Side-chain swaps in a nanobody against a bacterial NAD-dependent epimerase/dehydratase family protein

Target sequence: MGKQALIVGATGIVGTSLAEHLLTRGWEVSGLSRRPSDAIKGLVPIAADLLDPSGLRAALERVRPTHLFFATWSRHPTEAENIRVNGAILRNLLDVLRPKESIEHFALVTGLKHYIGPFEA

Starting nanobody sequence: QVQLVESGGGLVQAGGSLRLSCAASGNTRNILRVGWYRQTPGSQRELVATIGGNLRPNAGNTNYVDSVKGRFTISGDNAKNTVYLQMSSLKPEDTAVYYCNLRWVDVERFVSYEYWGQGTQVTVSS

This is the structural model for those sequences.
Amino acid sequence: MGKQALIVGATGIVGTSLAEHLLTRGWEVSGLSRRPSDAIKGLVPIAADLLDPSGLRAALERVRPTHLFFATWSRHPTEAENIRVNGAILRNLLDVLRPKESIEHFALVTGLKHYIGPFEA
Amino acid sequence: QVQLVESGGGLVQAGGSLRLSCAASGNTRNILRVGWYRQTPGSQRELVATIGGNLRPNAGNTNYVDSVKGRFTISGDNAKNTVYLQMSSLKPEDTAVYYCNLRWVDVERFVSYEYWGQGTQVTVSS
């Protein structure tokens, strides 16, 4: 089985860089965002609202990633809201993807690692 | 956190069979995959077989290294959080320490974890 990445937030700075890197390494790469771009040659764009579970299910029907990269972070006035909203997004994604049983790896990919840290202890 | 305990290893003659078990305890929600790996001294751990997180084998959720296809079967019991490796037609080349590996996602912390058991020795004599 080849390596198939699904990058959530593939149009952001981090997501774009990751997509380009994986494509040069021979990966199949899909990029999920509300308004996908065709600027990255070889990237398969997928459009969906991350807070719409039925829309996500439809958009990801034929996607069986081995690697899920969470390369987006919705920002809100409090850290509690950030975690609640981004947690809902991740839960929506896993509800669609985990039953497919293809995922081998999950990673949060941000330049803001510090924002995730306060909940590690 | 998750703890893994392997069992079922031992000494067996070539052509024989063994069934390895890997029991997972603790918070096992959101398991992505469970696998068996093996290692001989001086070598890196080699993937042997994997199964998807619901622990029910099917063609789309299991993988085997070529050298064990047709001889080894990975399966699971979701109610017991246990994964098995049924090994048949064993060869001396299958001699190794066998390790259980589990990958798990904590949705609230946005991290994944990888857990390894302590390993169980399988020795196949000629």

The site on the target has a largely nonpolar part, where Phe70, Phe106 and Leu108 on strands and Trp73 on a loop meet a helical stretch bearing Ile83, Asn86, Gly87, Leu90, Arg91 and Leu94. A more polar part runs from Arg98 through a loop containing Glu101, Ile103 and Glu104 to His105. The starting nanobody covers the nonpolar part with CDR3, and all three CDRs meet the polar part.

All structures and binding outcomes here come from computational prediction, and none is measured. Residues are numbered sequentially along each chain, without an antibody numbering scheme. Each variant is made from the best design so far, the incumbent, and compared with it.

1. R33N replaces a CDR1 arginine that hydrogen-bonds to the backbone of target Glu101 and rests against Ile103 and Glu104. The variant is predicted to bind much more weakly, and it has no reliable placement on the target. Asparagine is probably too short to reach the same backbone, and it gives up a positive charge that suits this acidic loop.

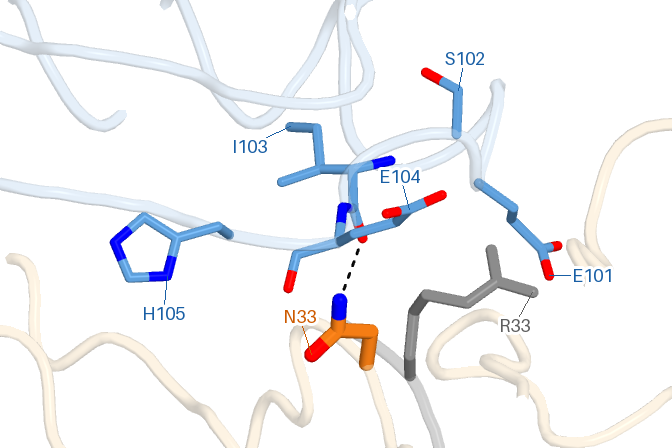
R33N near target Glu101, Ser102, Ile103, Glu104 and His105, with the old side chain gray, the new one orange and target residues blue. In every panel, a dashed line is a polar contact in that particular model; the text goes by what most predictions agree on, which may be fewer bonds.

2. S112T adds a methyl group to a CDR3 serine that touches target Phe106 and hydrogen-bonds to its backbone. Predicted binding is about the same, so serine stays. Threonine keeps the contact but loses the hydrogen bond, while binder Leu32 shifts from target Ile103 to Arg98 and Phe106. Either that bond is worth little or the new contacts offset its loss.

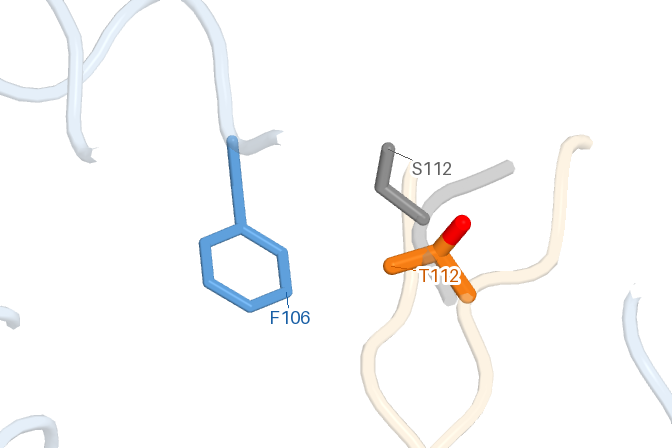
S112T beside target Phe106.

3. N30R puts a long, positive side chain in place of a CDR1 asparagine that only grazes target Arg98. The result is a poorer predicted binder whose position on the target is uncertain. One plausible cause is repulsion from target Arg98 and Arg91.

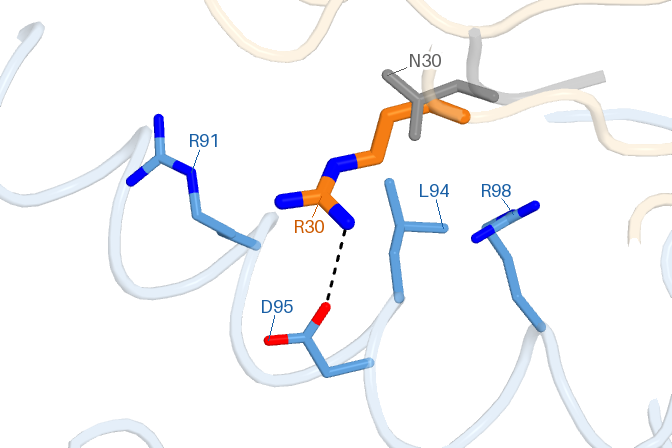
N30R with target Arg91, Leu94, Asp95 and Arg98.

4. R109E reverses the charge of a CDR3 residue that has no lasting contact with the target. This variant is predicted to bind more weakly. No well-defined complex emerges, and the contacts do not explain the loss.

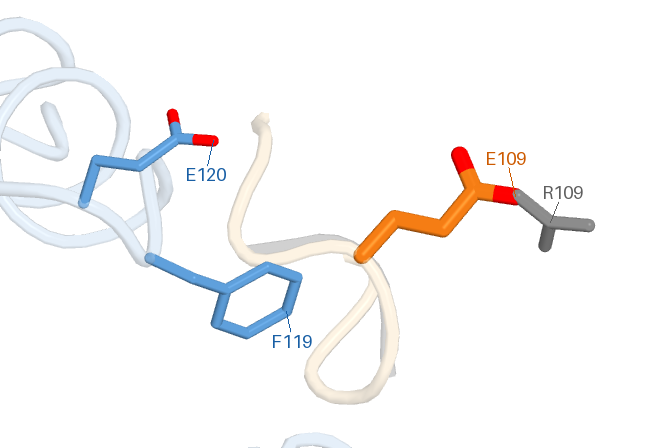
R109E with target Phe119 and Glu120.

5. F110Y adds a hydroxyl to the CDR3 phenylalanine that sits among target Phe70, Trp73, Asn86, Gly87, Leu90 and Leu108. Tyrosine makes a poorer predicted binder, with no dependable docking arrangement. Burying a hydroxyl strips it of water, and this mostly nonpolar pocket may offer no well-placed hydrogen-bond partner in return.

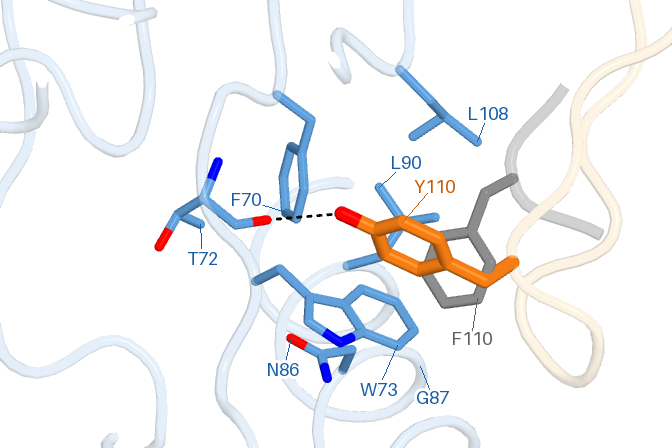
F110Y among target Phe70, Thr72, Trp73, Asn86, Gly87, Leu90 and Leu108.

6. S112L places a larger, nonpolar side chain at the CDR3 serine that contacts target Phe106 and bonds to its backbone. The nanobody is predicted to bind more weakly, and its new contacts cannot be read with confidence. Since threonine loses the hydrogen bond at no evident cost, the bulk of leucine is the likelier problem.

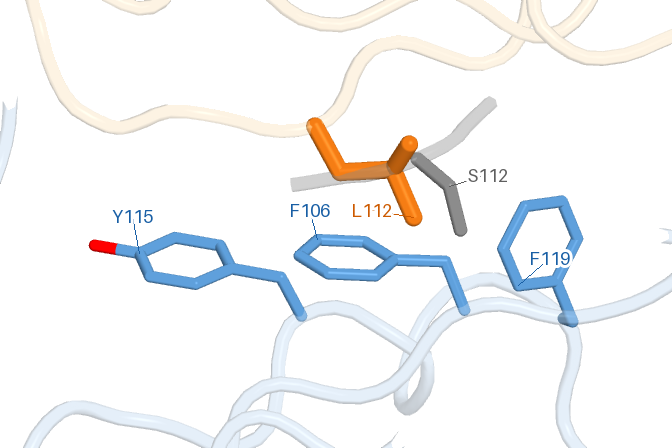
S112L with target Phe106, Tyr115 and Phe119.

7. R103G removes a CDR3 side chain that hydrogen-bonds to the backbone of target Glu104 and both bonds to and lies against His105. The variant is a far poorer predicted binder and settles into no clear binding mode. Glycine can replace none of these side-chain interactions, which suggests that the arginine anchors CDR3 where the target's loop becomes a strand.

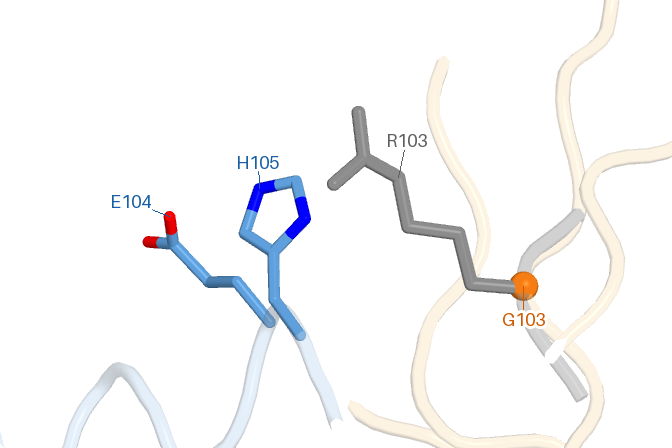
R103G, laid onto the earlier design's pose, with target Glu104 and His105.

8. F110I substitutes a branched aliphatic side chain for the CDR3 ring that contacts target Phe70, Trp73, Asn86, Gly87, Leu90 and Leu108. It is predicted to bind more tightly and becomes the incumbent. Isoleucine keeps Trp73, Asn86 and Gly87, gives up the others and reaches target Ile83. Binder Ser112 also loses its bond to the backbone of target Phe106. The gain may reflect a better fit against the helix, and it shows that touching more residues is not necessarily better.

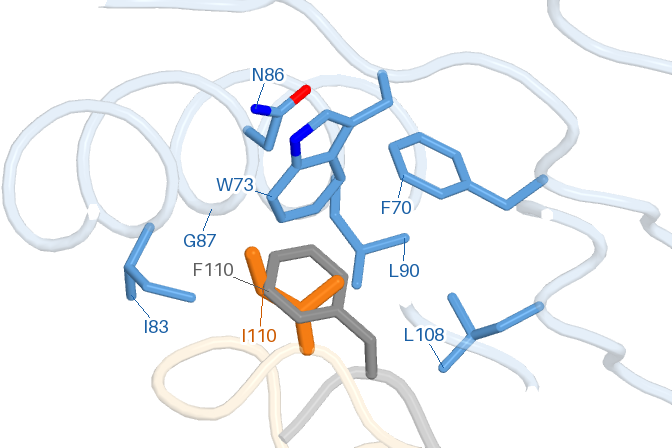
F110I among target Phe70, Trp73, Ile83, Asn86, Gly87, Leu90 and Leu108.

9. L32H brings a polar ring to CDR1, where the incumbent's leucine lies against target Arg98, Ile103 and Phe106. Predicted binding is much weaker, and the complex is too uncertain to interpret. Histidine probably spoils the nonpolar contact without reaching a partner that would repay its burial.

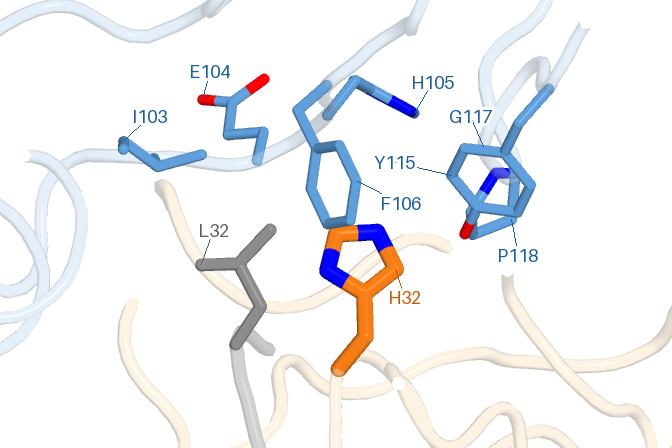
L32H with target Ile103, Glu104, His105, Phe106, Tyr115, Gly117 and Pro118.

10. W104G strips the side chain from a CDR3 tryptophan that makes no consistent contact with the target. This is a far better predicted binder, and the swap is carried forward with F110I. Glycine makes no consistent contact either, but binder Asn54 gains a hydrogen bond to target Glu101 and binder Ile110 reaches target Phe70. The backbone bond from binder Gly60 to target Arg64 is lost. These small shifts hardly explain so large a gain. The effect is presumably indirect, with less bulk or a freer backbone letting CDR3 settle more favorably.

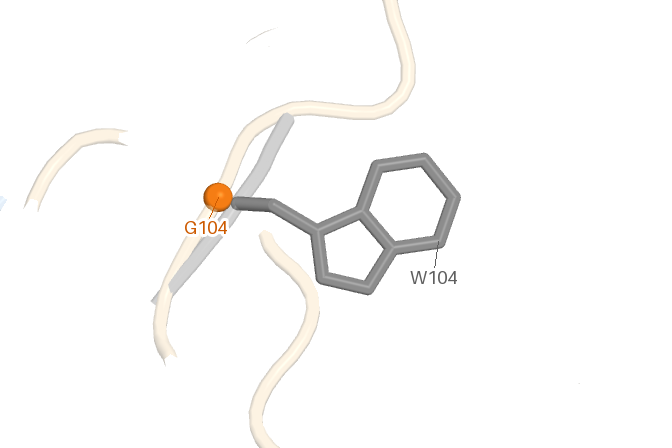
W104G, with no target residue close enough to be drawn.

11. L32Y puts a phenol ring in place of the CDR1 leucine, which now touches target Arg98 and Ile103. The variant is predicted to bind more tightly and takes over as incumbent. Tyrosine lies along target Ile103, Glu104, His105 and Phe106 and hydrogen-bonds to the Phe106 backbone. Binder Gly60 regains its bond to target Arg64, while binder Ile110 leaves target Phe70. Unlike histidine, tyrosine seems long enough to cover this stretch and also deliver its polar group to the strand backbone.

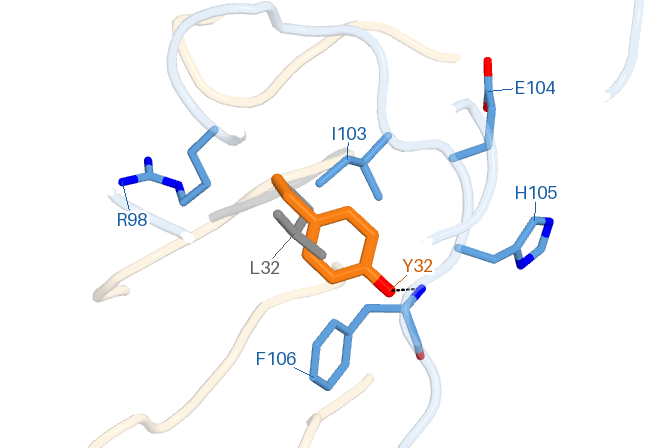
L32Y with target Arg98, Ile103, Glu104, His105 and Phe106.

12. Y32V trades that tyrosine, which spans target Ile103 to Phe106 and bonds to the backbone, for a small branched residue. A much poorer predicted binder results. Valine touches only target Arg98 and Ile103, which supports the idea that this position benefits from reaching the strand and that hydrophobicity alone is not enough.

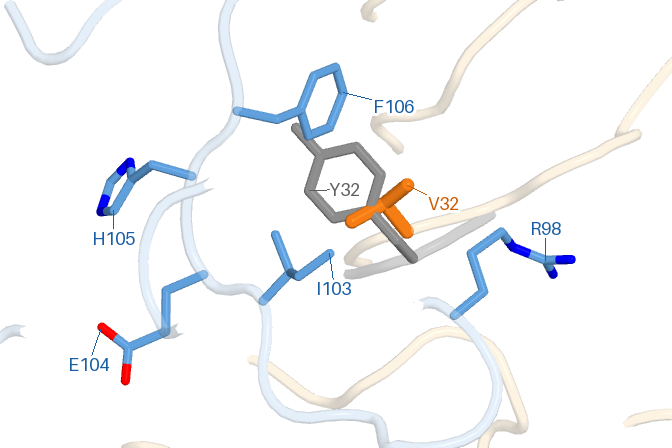
Y32V with target Arg98, Ile103, Glu104, His105 and Phe106.

13. R109E is now made in the incumbent carrying L32Y, W104G and F110I, where the CDR3 arginine still has no stable target partner. Predicted binding is essentially unchanged, and arginine is retained. Glutamate finds no partner either. The same swap is unfavorable in variant 4, so its effect appears to depend on the rest of the design.

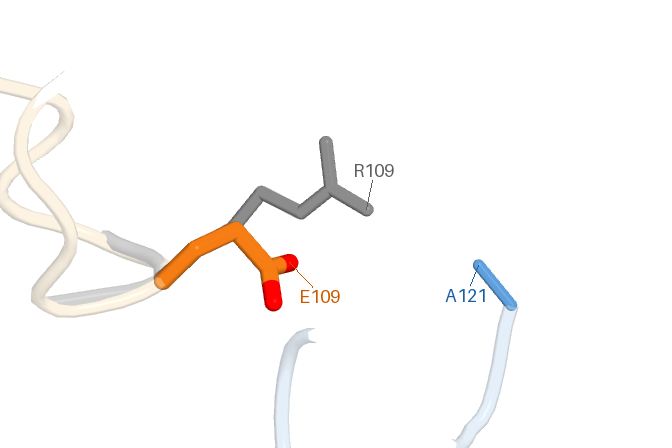
R109E with target Ala121.

14. G53Q adds a side chain to a CDR2 glycine whose backbone hydrogen-bonds to target Glu101. The variant is predicted to bind about as tightly as the incumbent and is not kept. Glutamine preserves the backbone bond, leans on target Arg98, and adds hydrogen bonds to Glu101 and the Arg98 backbone. Binder Arg33, however, loses a bond to the backbone of target Ile103. That loss, with the cost of ordering and desolvating a flexible polar side chain, may cancel the gains.

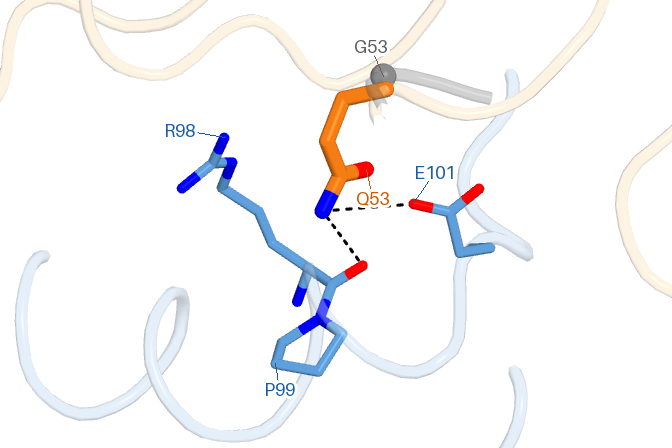
G53Q with target Arg98, Pro99 and Glu101.

15. S112F installs an aromatic ring at the CDR3 serine, which at this stage simply touches target Phe106. The design is predicted to bind much more weakly, although the ring contacts target Leu90, Phe106, Ala107 and Leu108. Taken with threonine and leucine, this suggests a position with limited room, where a large side chain disturbs the seating of its neighbors.

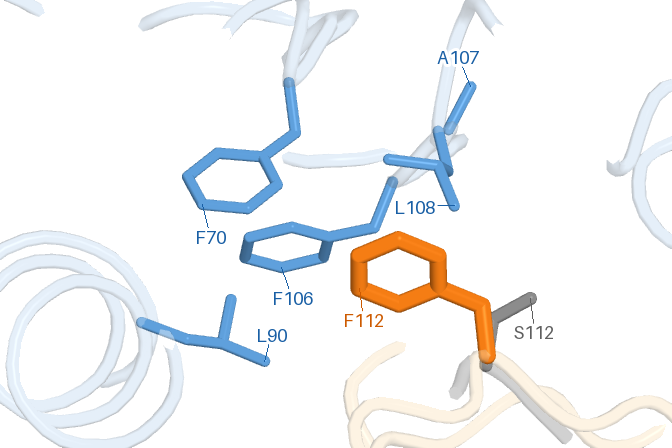
S112F with target Phe70, Leu90, Phe106, Ala107 and Leu108.

16. I110W puts the largest aromatic side chain where the CDR3 isoleucine meets target Trp73, Ile83, Asn86 and Gly87. It is neither a better nor a poorer predicted binder, so isoleucine remains. Tryptophan contacts target Phe70, Trp73, Asn86, Leu90 and Leu108, much as phenylalanine does. Binder Ser112 recovers its bond to the backbone of target Phe106, while binder Val105 loses touch with target Leu90. The pocket seems to accept quite different hydrophobic shapes, so tyrosine's difficulty is more likely its hydroxyl than its size.

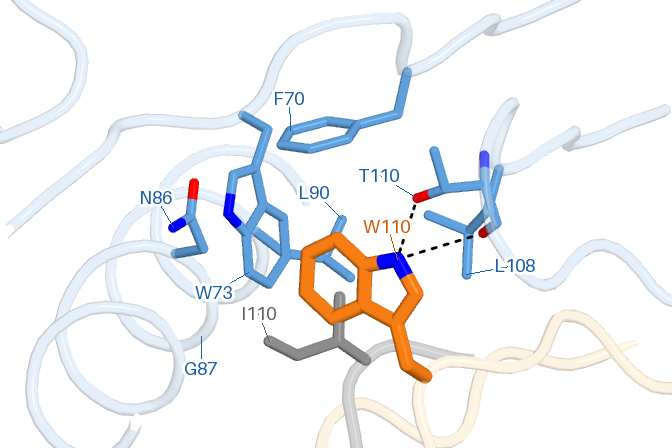
I110W among target Phe70, Trp73, Asn86, Gly87, Leu90, Leu108 and Thr110.

17. N54G removes the side chain of a CDR2 asparagine that rests on target Glu101 and bonds to it through its own backbone. The outcome is a far poorer predicted binder. Glycine holds no lasting contact, and the losses spread: binder Arg33 and Gly53 lose their bonds to target Glu101, and binder Gly60 its bond to target Arg64. Asparagine probably helps hold CDR2 in shape, so that even hydrogen bonds made by the backbone depend on its side chain.

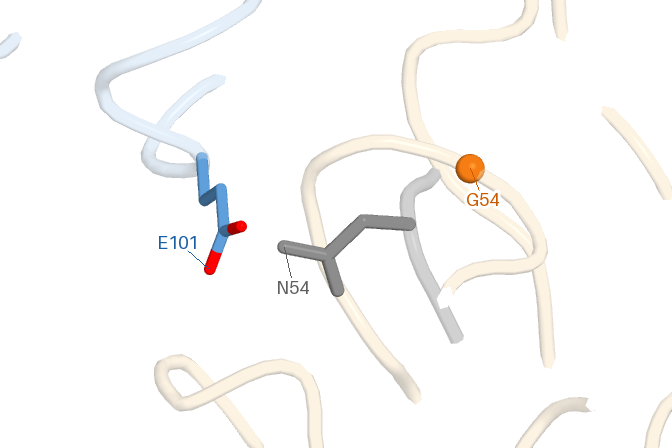
N54G beside target Glu101.

The best design overall is variant 11, which carries L32Y, W104G and F110I. It is predicted to bind much more tightly than the starting nanobody, and its interface is modelled with confidence.

Final nanobody sequence: QVQLVESGGGLVQAGGSLRLSCAASGNTRNIYRVGWYRQTPGSQRELVATIGGNLRPNAGNTNYVDSVKGRFTISGDNAKNTVYLQMSSLKPEDTAVYYCNLRGVDVERIVSYEYWGQGTQVTVSS

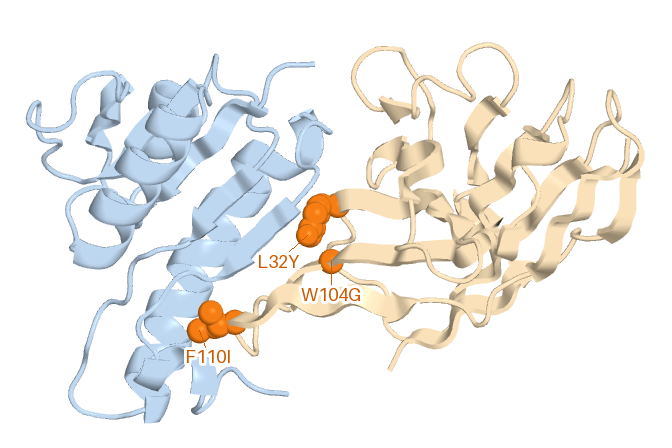
The whole final complex, with the target pale blue, the binder pale orange and the side chains that differ from the start as orange spheres.

On the polar part of this target, the predictions favor long, positive hydrogen-bond donors. Binder Arg33 bonds to the backbone of target Glu101 and Ile103, and binder Arg103 to target His105 and the Glu104 backbone. Binder Asn54, with Gly53 and Asn61, surrounds target Glu101. At binder position 32, tyrosine is the preferred residue among those tried, combining a broad ring contact with a bond to the backbone of target Phe106.

On the nonpolar part, the predictions favor a hydrophobic side chain at binder position 110, where isoleucine and tryptophan do about equally well, and a small one at 112. Binder Val105 and Val107 cover the helix around target Leu90, though no swap tests them. Glycine is strongly preferred to tryptophan at binder position 104, despite having no steady contact. The binder changes to avoid are shortening Arg33, Arg103 or Asn54, histidine or valine at 32, tyrosine at 110, bulk at 112, and arginine at 30, next to target Arg98.